# Editing a nanobody against a DUF5666 domain-containing protein

The target is a DUF5666 domain-containing protein from Pseudomonadota.

Target sequence: MRLQSLAKGVIASGVLSFCAGAFAHHGDAGRFEESITSLTGTVVALQLVNPHSTIILDIPDENGNPVRWQAELTGVNNLSRSGWTRDTLKAGDRILVSGRLIKSGAPYINLSENARVVRMDTCEEIYRTRSEPVGPISCE

Starting nanobody, numbered sequentially along the chain: DVQLVESGGGLVQPGGSLRLSCAASESSFSRSDMAWYRQGPGEQRELVAVIELGGSASYADSVKGRFTISRDNAKNMVYLLMSNLRPEDTAVYYCNRVFGEPWGQGTQVTVSS

This is the structural model for those sequences.
Amino acid sequence: MRLQSLAKGVIASGVLSFCAGAFAHHGDAGRFEESITSLTGTVVALQLVNPHSTIILDIPDENGNPVRWQAELTGVNNLSRSGWTRDTLKAGDRILVSGRLIKSGAPYINLSENARVVRMDTCEEIYRTRSEPVGPISCE
Amino acid sequence: DVQLVESGGGLVQPGGSLRLSCAASESSFSRSDMAWYRQGPGEQRELVAVIELGGSASYADSVKGRFTISRDNAKNMVYLLMSNLRPEDTAVYYCNRVFGEPWGQGTQVTVSS
């Protein structure tokens, strides 16, 4: 009876996986959620590299504890055309990032599509992809 | 998918108080900064308050000191406590993730003299 209950629990998880698998085809290749999420954090580093540049930032979790995140940008050539340099973001800068979370639940957000980055101290939008998330920008 | 249900609006006299509630689906609430917006008659929707995932709050100048935003992460709820209400606070109030879509139906707040 205990082994049968454990097997039923595993089967139930397998059924949920099949349902989740069916829904996973609503986004690109299934890696990222389709919906846009916005989060505010503190920059640790900007890594300008190909094929994808990365912002390393600390974002407080639901209990206020900092979690280290990676925010994936486009390549260096695209960012350079938008005026980015190594000094565009510095450690300690407070930014809002808006993009698509990775489905695995890792602290990783994709900013290559449907994305923005906003400096919270100046309320300046320093990055936007051509696909537009909707909504006003407002900083205090 | 985003599912947002606003409630708690109503008719109130100037100086009165209301508490708005937002029930959000887990997908629209989890790991997200949340906000209240409002849209007055003939106006564009404007940001009223933001509650960051970690609990930090910020407010539009017009409501500072009168409104308080909060969140209950266990219940996927966002609240807006409005006090010392004024006629210019009359609007449909909406909650959402910051920069989120789609919108809920909103909840009407009417402050009449």

Every structure and binding outcome here is computed, not measured.

## R97→H

The first mutant carries R97→H in CDR3, and predicted binding falls sharply. R97 hydrogen-bonds to the target's S35 and the backbone of I36, both in a loop. With histidine, the binder finds no reliable placement. This shorter, mostly uncharged side chain may be unable to reach the same partners.

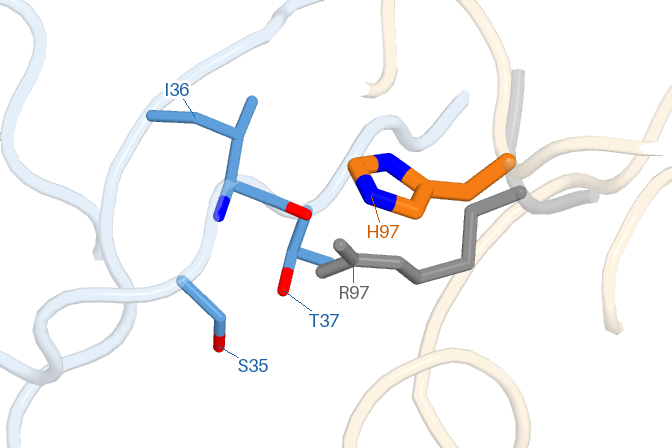
R97→H beside target S35, I36 and T37, with the old side chain gray, the new one orange and the target's residues blue. Here and below, any dashes link polar atoms that lie close in one sampled model; some don't hold up in repeat predictions, and the text doesn't count them.

## R97→S

Introduced into the starting design, R97→S is a setback for predicted binding. Again no dependable complex emerges. Serine can donate a hydrogen bond, but it is probably too short to reach target S35 and I36 as arginine does.

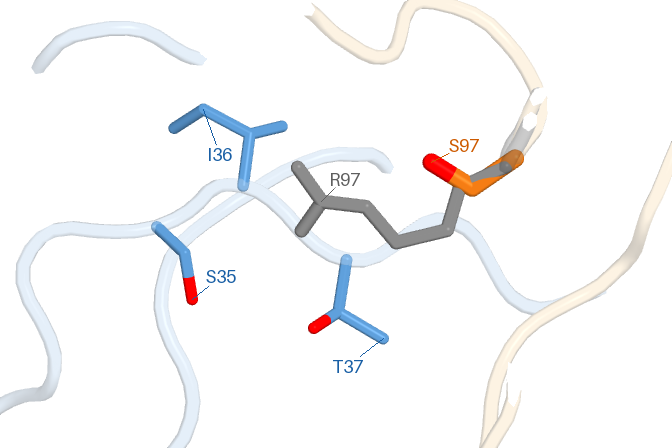
R97→S with target S35, I36 and T37.

## R97→K

Introducing R97→K increases predicted affinity. Lysine keeps the hydrogen bond to the target's I36 backbone, though the bond to S35 is absent here. It retains length and positive charge, and its smaller tip may fit the loop more easily, but the contacts alone don't explain the gain. This mutant becomes the working design.

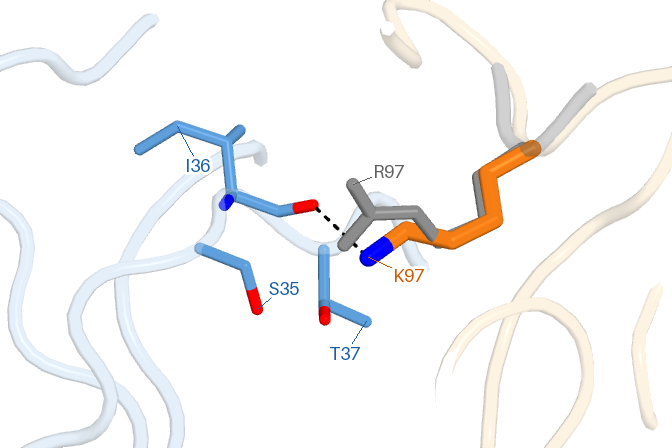
R97→K with target S35, I36 and T37.

## S32→T

The next edit is S32→T in CDR1, and the computed result is a large impairment. S32 only grazes the target strand at T37, S38 and L39, yet threonine leaves the binder without a settled position. Its extra methyl group could crowd the strand or distort CDR1.

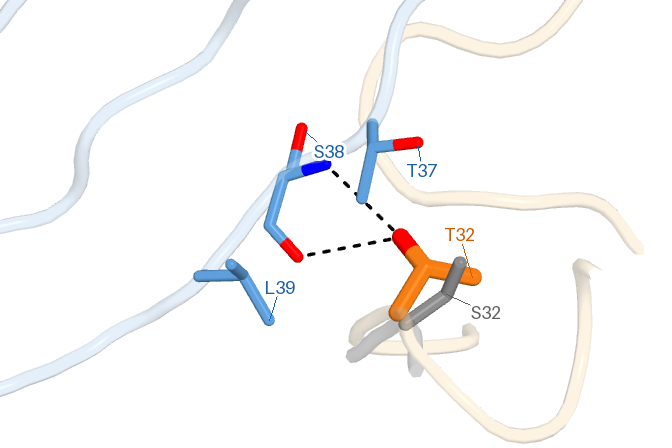
S32→T with target T37, S38 and L39.

## S32→G and E52→I

Together, S32→G and the CDR2 edit E52→I improve predicted binding. G32 brushes the same target residues that serine did. I52 still rests against target T40, but gives up glutamate's salt bridge with R94. Elsewhere, binder R31 loses target W69, and binder L53 loses target L39 and E62.

These losses don't explain the gain. Glycine may let CDR1 relax, or isoleucine may suit the methyl group of T40, but neither edit is tested alone. Both enter the working design.

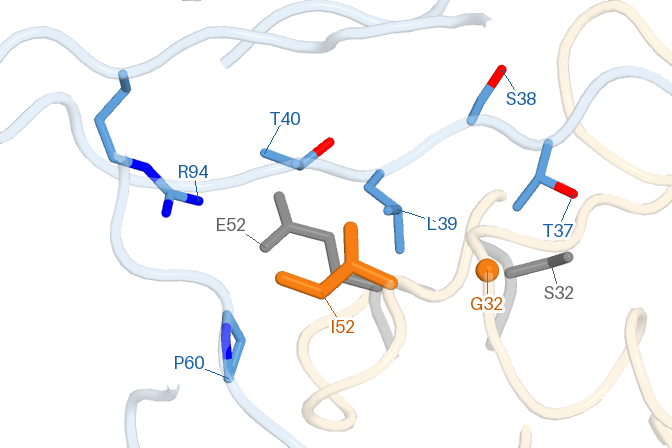
E52→I and S32→G with target T37, S38, L39, T40, P60 and R94.

## E26→V

Introducing E26→V into CDR1 leaves predicted affinity about the same. Neither glutamate nor valine makes lasting contact with the target, which may be why the charge matters so little. Binder I52 loses touch with target T40 at no evident cost. The working design keeps E26.

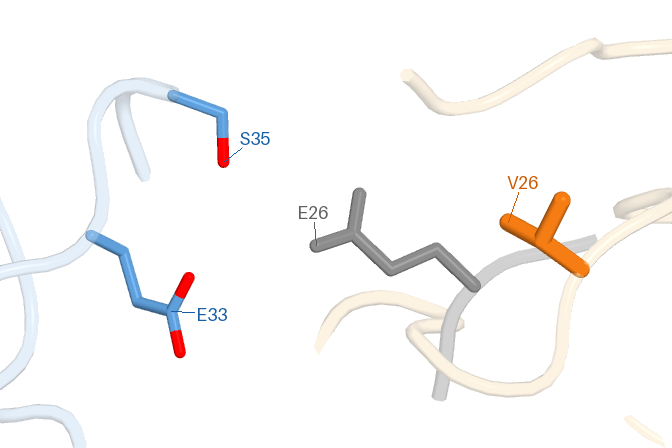
E26→V with target E33 and S35.

## G54→H

This mutant has G54→H in CDR2, and modelled binding weakens. Glycine sits lightly against target P60, D61 and G64, whereas histidine presses against P60, E62 and G64. Binder N73 gains a hydrogen bond to target E62, while binder I52 loses target T40. The ring adds contact, but may nudge CDR2 out of a better fit. G54 stays.

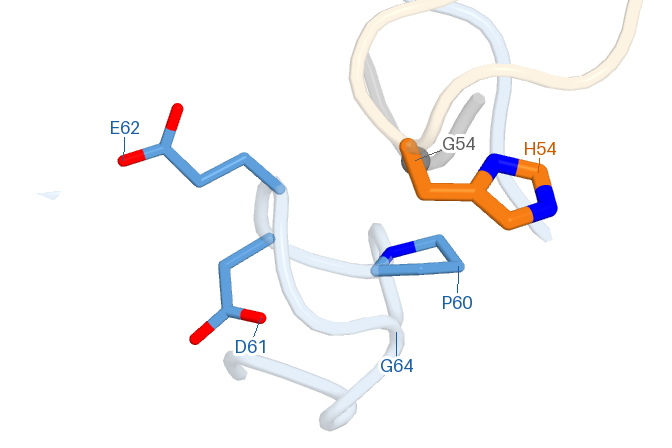
G54→H with target P60, D61, E62 and G64.

## D33→T and E101→K

Combining D33→T in CDR1 with E101→K in CDR3 is a major setback for predicted binding, and no trustworthy complex forms. D33 pairs backbone to backbone with target S38, lies against S38 and L39, and hydrogen-bonds to both the side chain and backbone of T40. Binder E101 has no persistent target contact.

Suspicion therefore falls on losing the aspartate, a good hydrogen-bond acceptor, although the charge reversal at 101 could contribute.

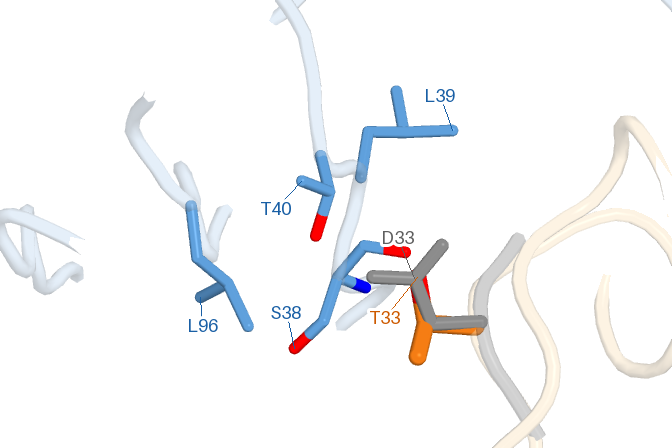
D33→T with target S38, L39, T40 and L96, the mutant laid onto the earlier design's pose.

## D33→E and G54→E

Introducing D33→E with G54→E greatly decreases predicted affinity, again leaving the binder's placement uncertain. Glutamate keeps the charge at 33, but its extra length may overshoot target T40. At 54, it puts bulk and negative charge where glycine skims the target's acidic D61. Either edit could be responsible, and neither is kept.

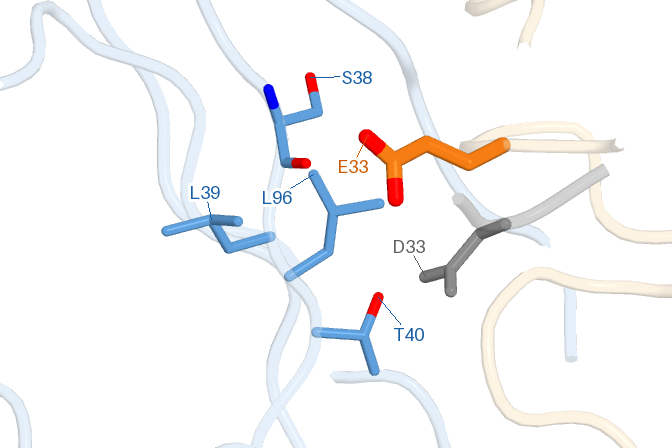
D33→E with target S38, L39, T40 and L96.

## F99→D

With F99→D in CDR3, predicted binding strengthens. Phenylalanine lies against target L96, R116, V118 and I137. Aspartate instead forms a salt bridge with R116, nestles against S98, and hydrogen-bonds to S98 and the backbone of G135. Its own backbone bonds to target R130. Binder L53 loses contact with target D61.

This patch accommodates a hydrophobic ring, but its arginine, serine and available backbone seem better served by a small, negatively charged group. D99 joins the working design.

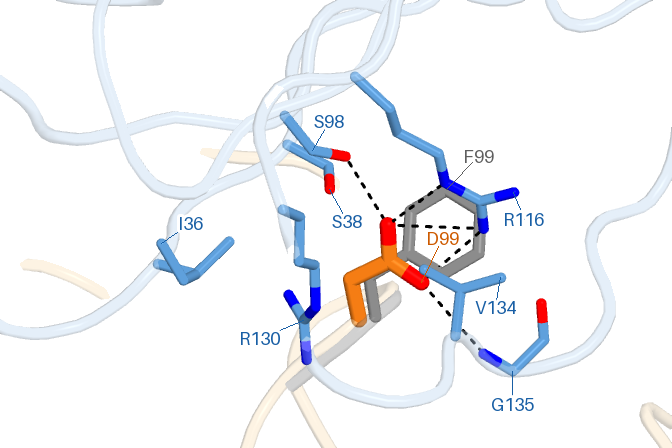
F99→D with target I36, S38, S98, R116, R130, V134 and G135.

## K97→R and D99→F

Introduced together, the reversions K97→R and D99→F are a severe setback for predicted binding. In the current working design, K97 hydrogen-bonds to target S35, T37 and the I36 backbone. Arginine keeps S35 and I36 but misses T37.

F99 returns to target L96, R116 and I137 and touches G135, without aspartate's salt bridge and hydrogen bonds. Binder L53 regains target D61, while binder L47 loses target I137. The result agrees with the earlier gains from lysine and aspartate, and both stay.

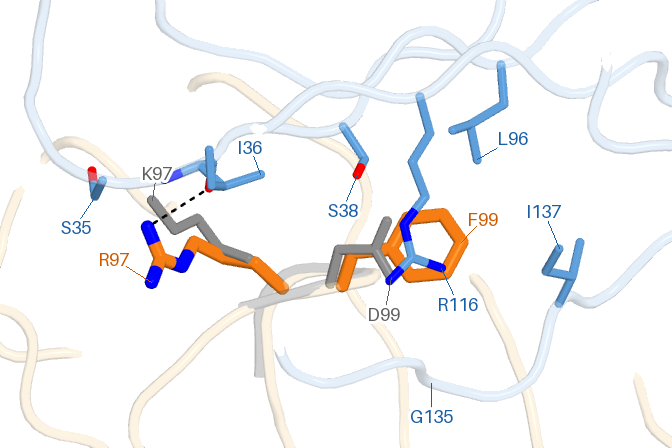
D99→F and K97→R with target S35, I36, S38, L96, R116, G135 and I137.

## S28→T and S58→I

Introducing S28→T in CDR1 and S58→I in CDR2 makes little difference to predicted affinity. S28 skims target S35 and T37, while T28 makes no lasting contact. S58 hydrogen-bonds to target S138, whereas I58 leans on C139 and E140 at the chain's end. Binder R31 also gains a salt bridge with target E33. Gains and losses may cancel, and the working design keeps both serines.

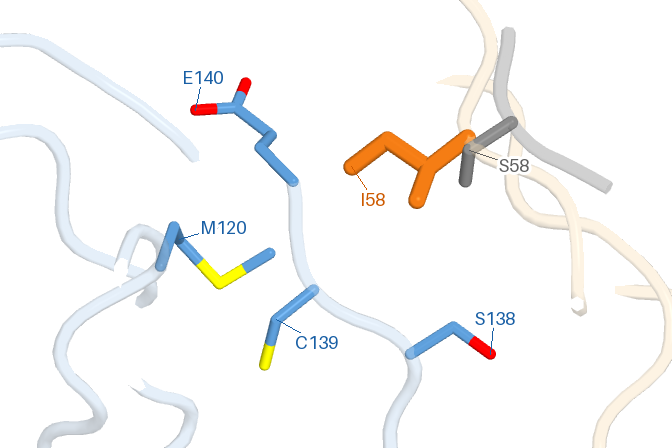
S58→I with target M120, S138, C139 and E140.

## K97→S

The working design is changed by K97→S, and a steep drop in predicted binding follows. Lysine's bonds to target S35, I36 and T37 give way to a complex with no reliable geometry. Serine fares poorly in both backgrounds, which suggests that this position needs reach.

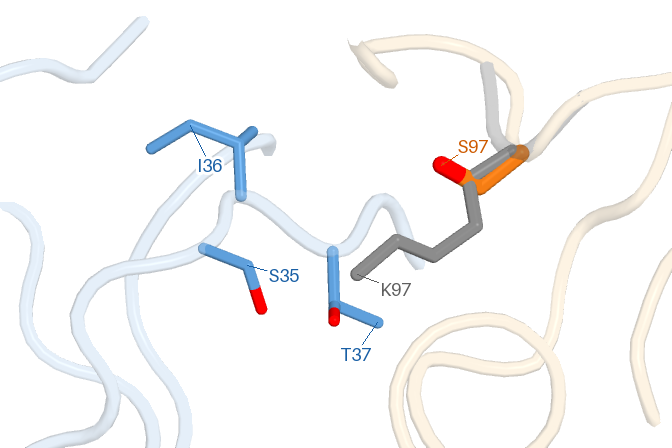
K97→S with target S35, I36 and T37, the mutant laid onto the earlier design's pose.

## K97→R

On its own, K97→R is a setback for modelled binding. Arginine bonds to target S35 and the I36 backbone but again misses T37, while binder L53 picks up target D61. Both side chains are long and positive, so lysine's advantage probably lies in how its compact tip fits among these oxygens. K97 stays.

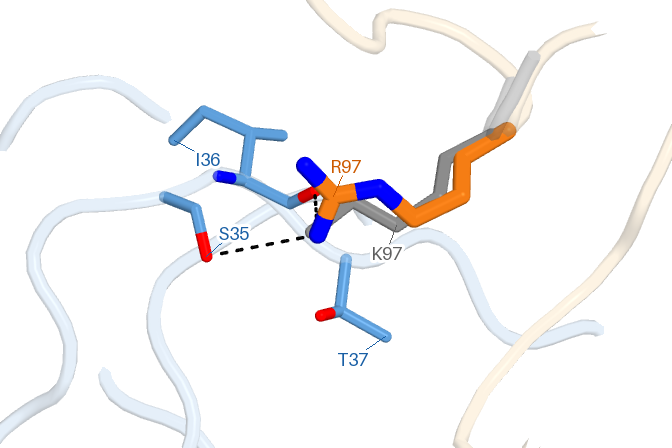
K97→R with target S35, I36 and T37.

## R31→K and K97→R

Introducing R31→K in CDR1 alongside K97→R sharply lowers predicted affinity, and the binder shifts on the target. R31 lies along target L101 and G105 and hydrogen-bonds to the G105 backbone, whereas K31 merely brushes T37 and L39. R97 holds only target S35. The bonds from binder S58 to target S138 and from binder D99 to target R130 disappear too.

K97→R alone costs less, so R31→K probably adds to the damage. Arginine's broad, flat end may suit the surface at L101 and G105. Neither edit is kept.

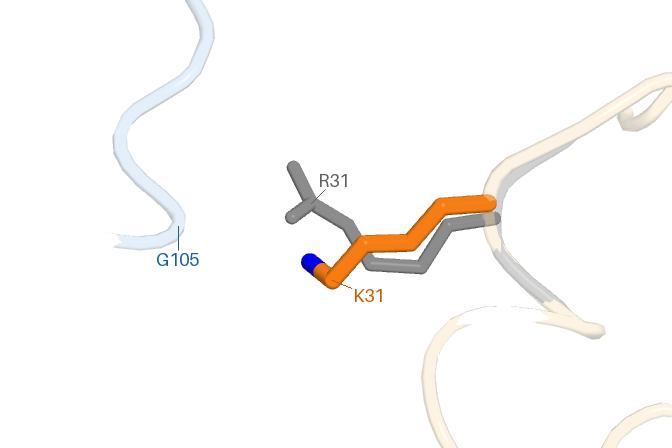
R31→K with target G105, the old binder laid onto the new pose.

## V98→F

This mutant carries V98→F in CDR3, and predicted binding suffers heavily. Like valine, phenylalanine touches target S38 and bonds to it through the backbone, and its ring also reaches L96 and I137.

Other binder residues seem to pay for this. K97 loses its bond to the target's I36 backbone, L47 loses P136, and D99 no longer lies against S98, though it gains V134. The ring probably takes up room that its neighbors need, and V98 stays.

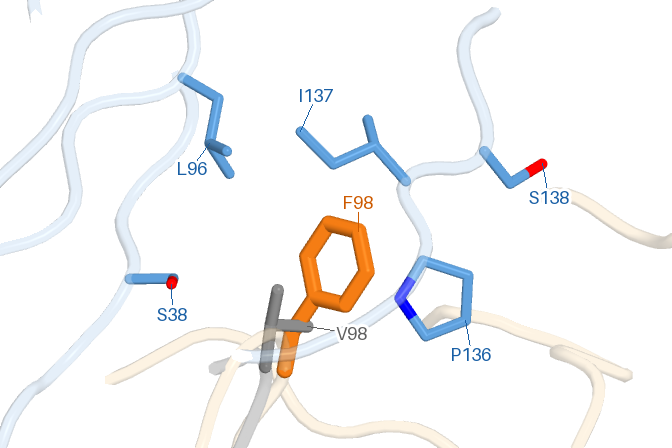
V98→F with target S38, L96, P136, I137 and S138.

## The best design and what this target wants

The best design carries S32→G, E52→I, R97→K and F99→D. It is predicted to bind far better than the starting nanobody, with a confidently modelled interface.

Final sequence: DVQLVESGGGLVQPGGSLRLSCAASESSFSRGDMAWYRQGPGEQRELVAVIILGGSASYADSVKGRFTISRDNAKNMVYLLMSNLRPEDTAVYYCNKVDGEPWGQGTQVTVSS

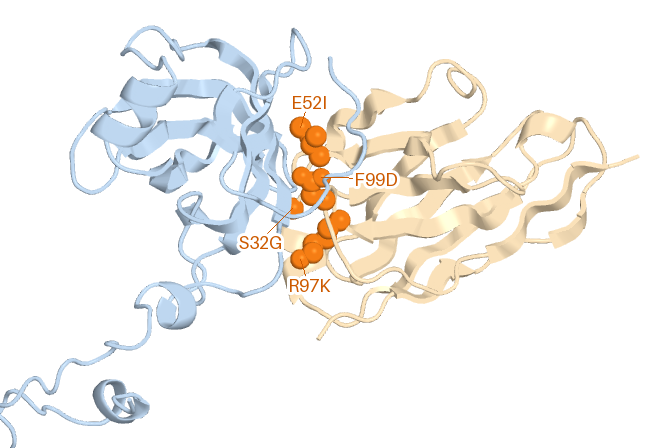
The whole final complex, with the target pale blue, the binder pale orange and the side chains that differ from the start as orange spheres.

The predictions favor a binder that grips the target from S35 to T40 with well-placed hydrogen bonds. At binder position 97 they prefer lysine, which reaches S35, I36 and T37. Binder V98 and D33 both bond to target S38 through their backbones, and D33 also holds T40. Next door, they favor aspartate over phenylalanine at binder position 99, facing target R116 and S98.

Around this core, binder R31 meets target L101 and G105, framework L47 rests on target P136 to S138, and I52 touches target T40. The evidence for R31, D33 and I52 comes from paired edits, so it is less direct. Binder positions 26, 28 and 58 appear to tolerate the substitutions tried.

The predictions disfavor short side chains at binder position 97 and added bulk at 32, 54 and 98. They prefer a compact valine at 98 and glycine at 54, even though larger rings there touch more of the target.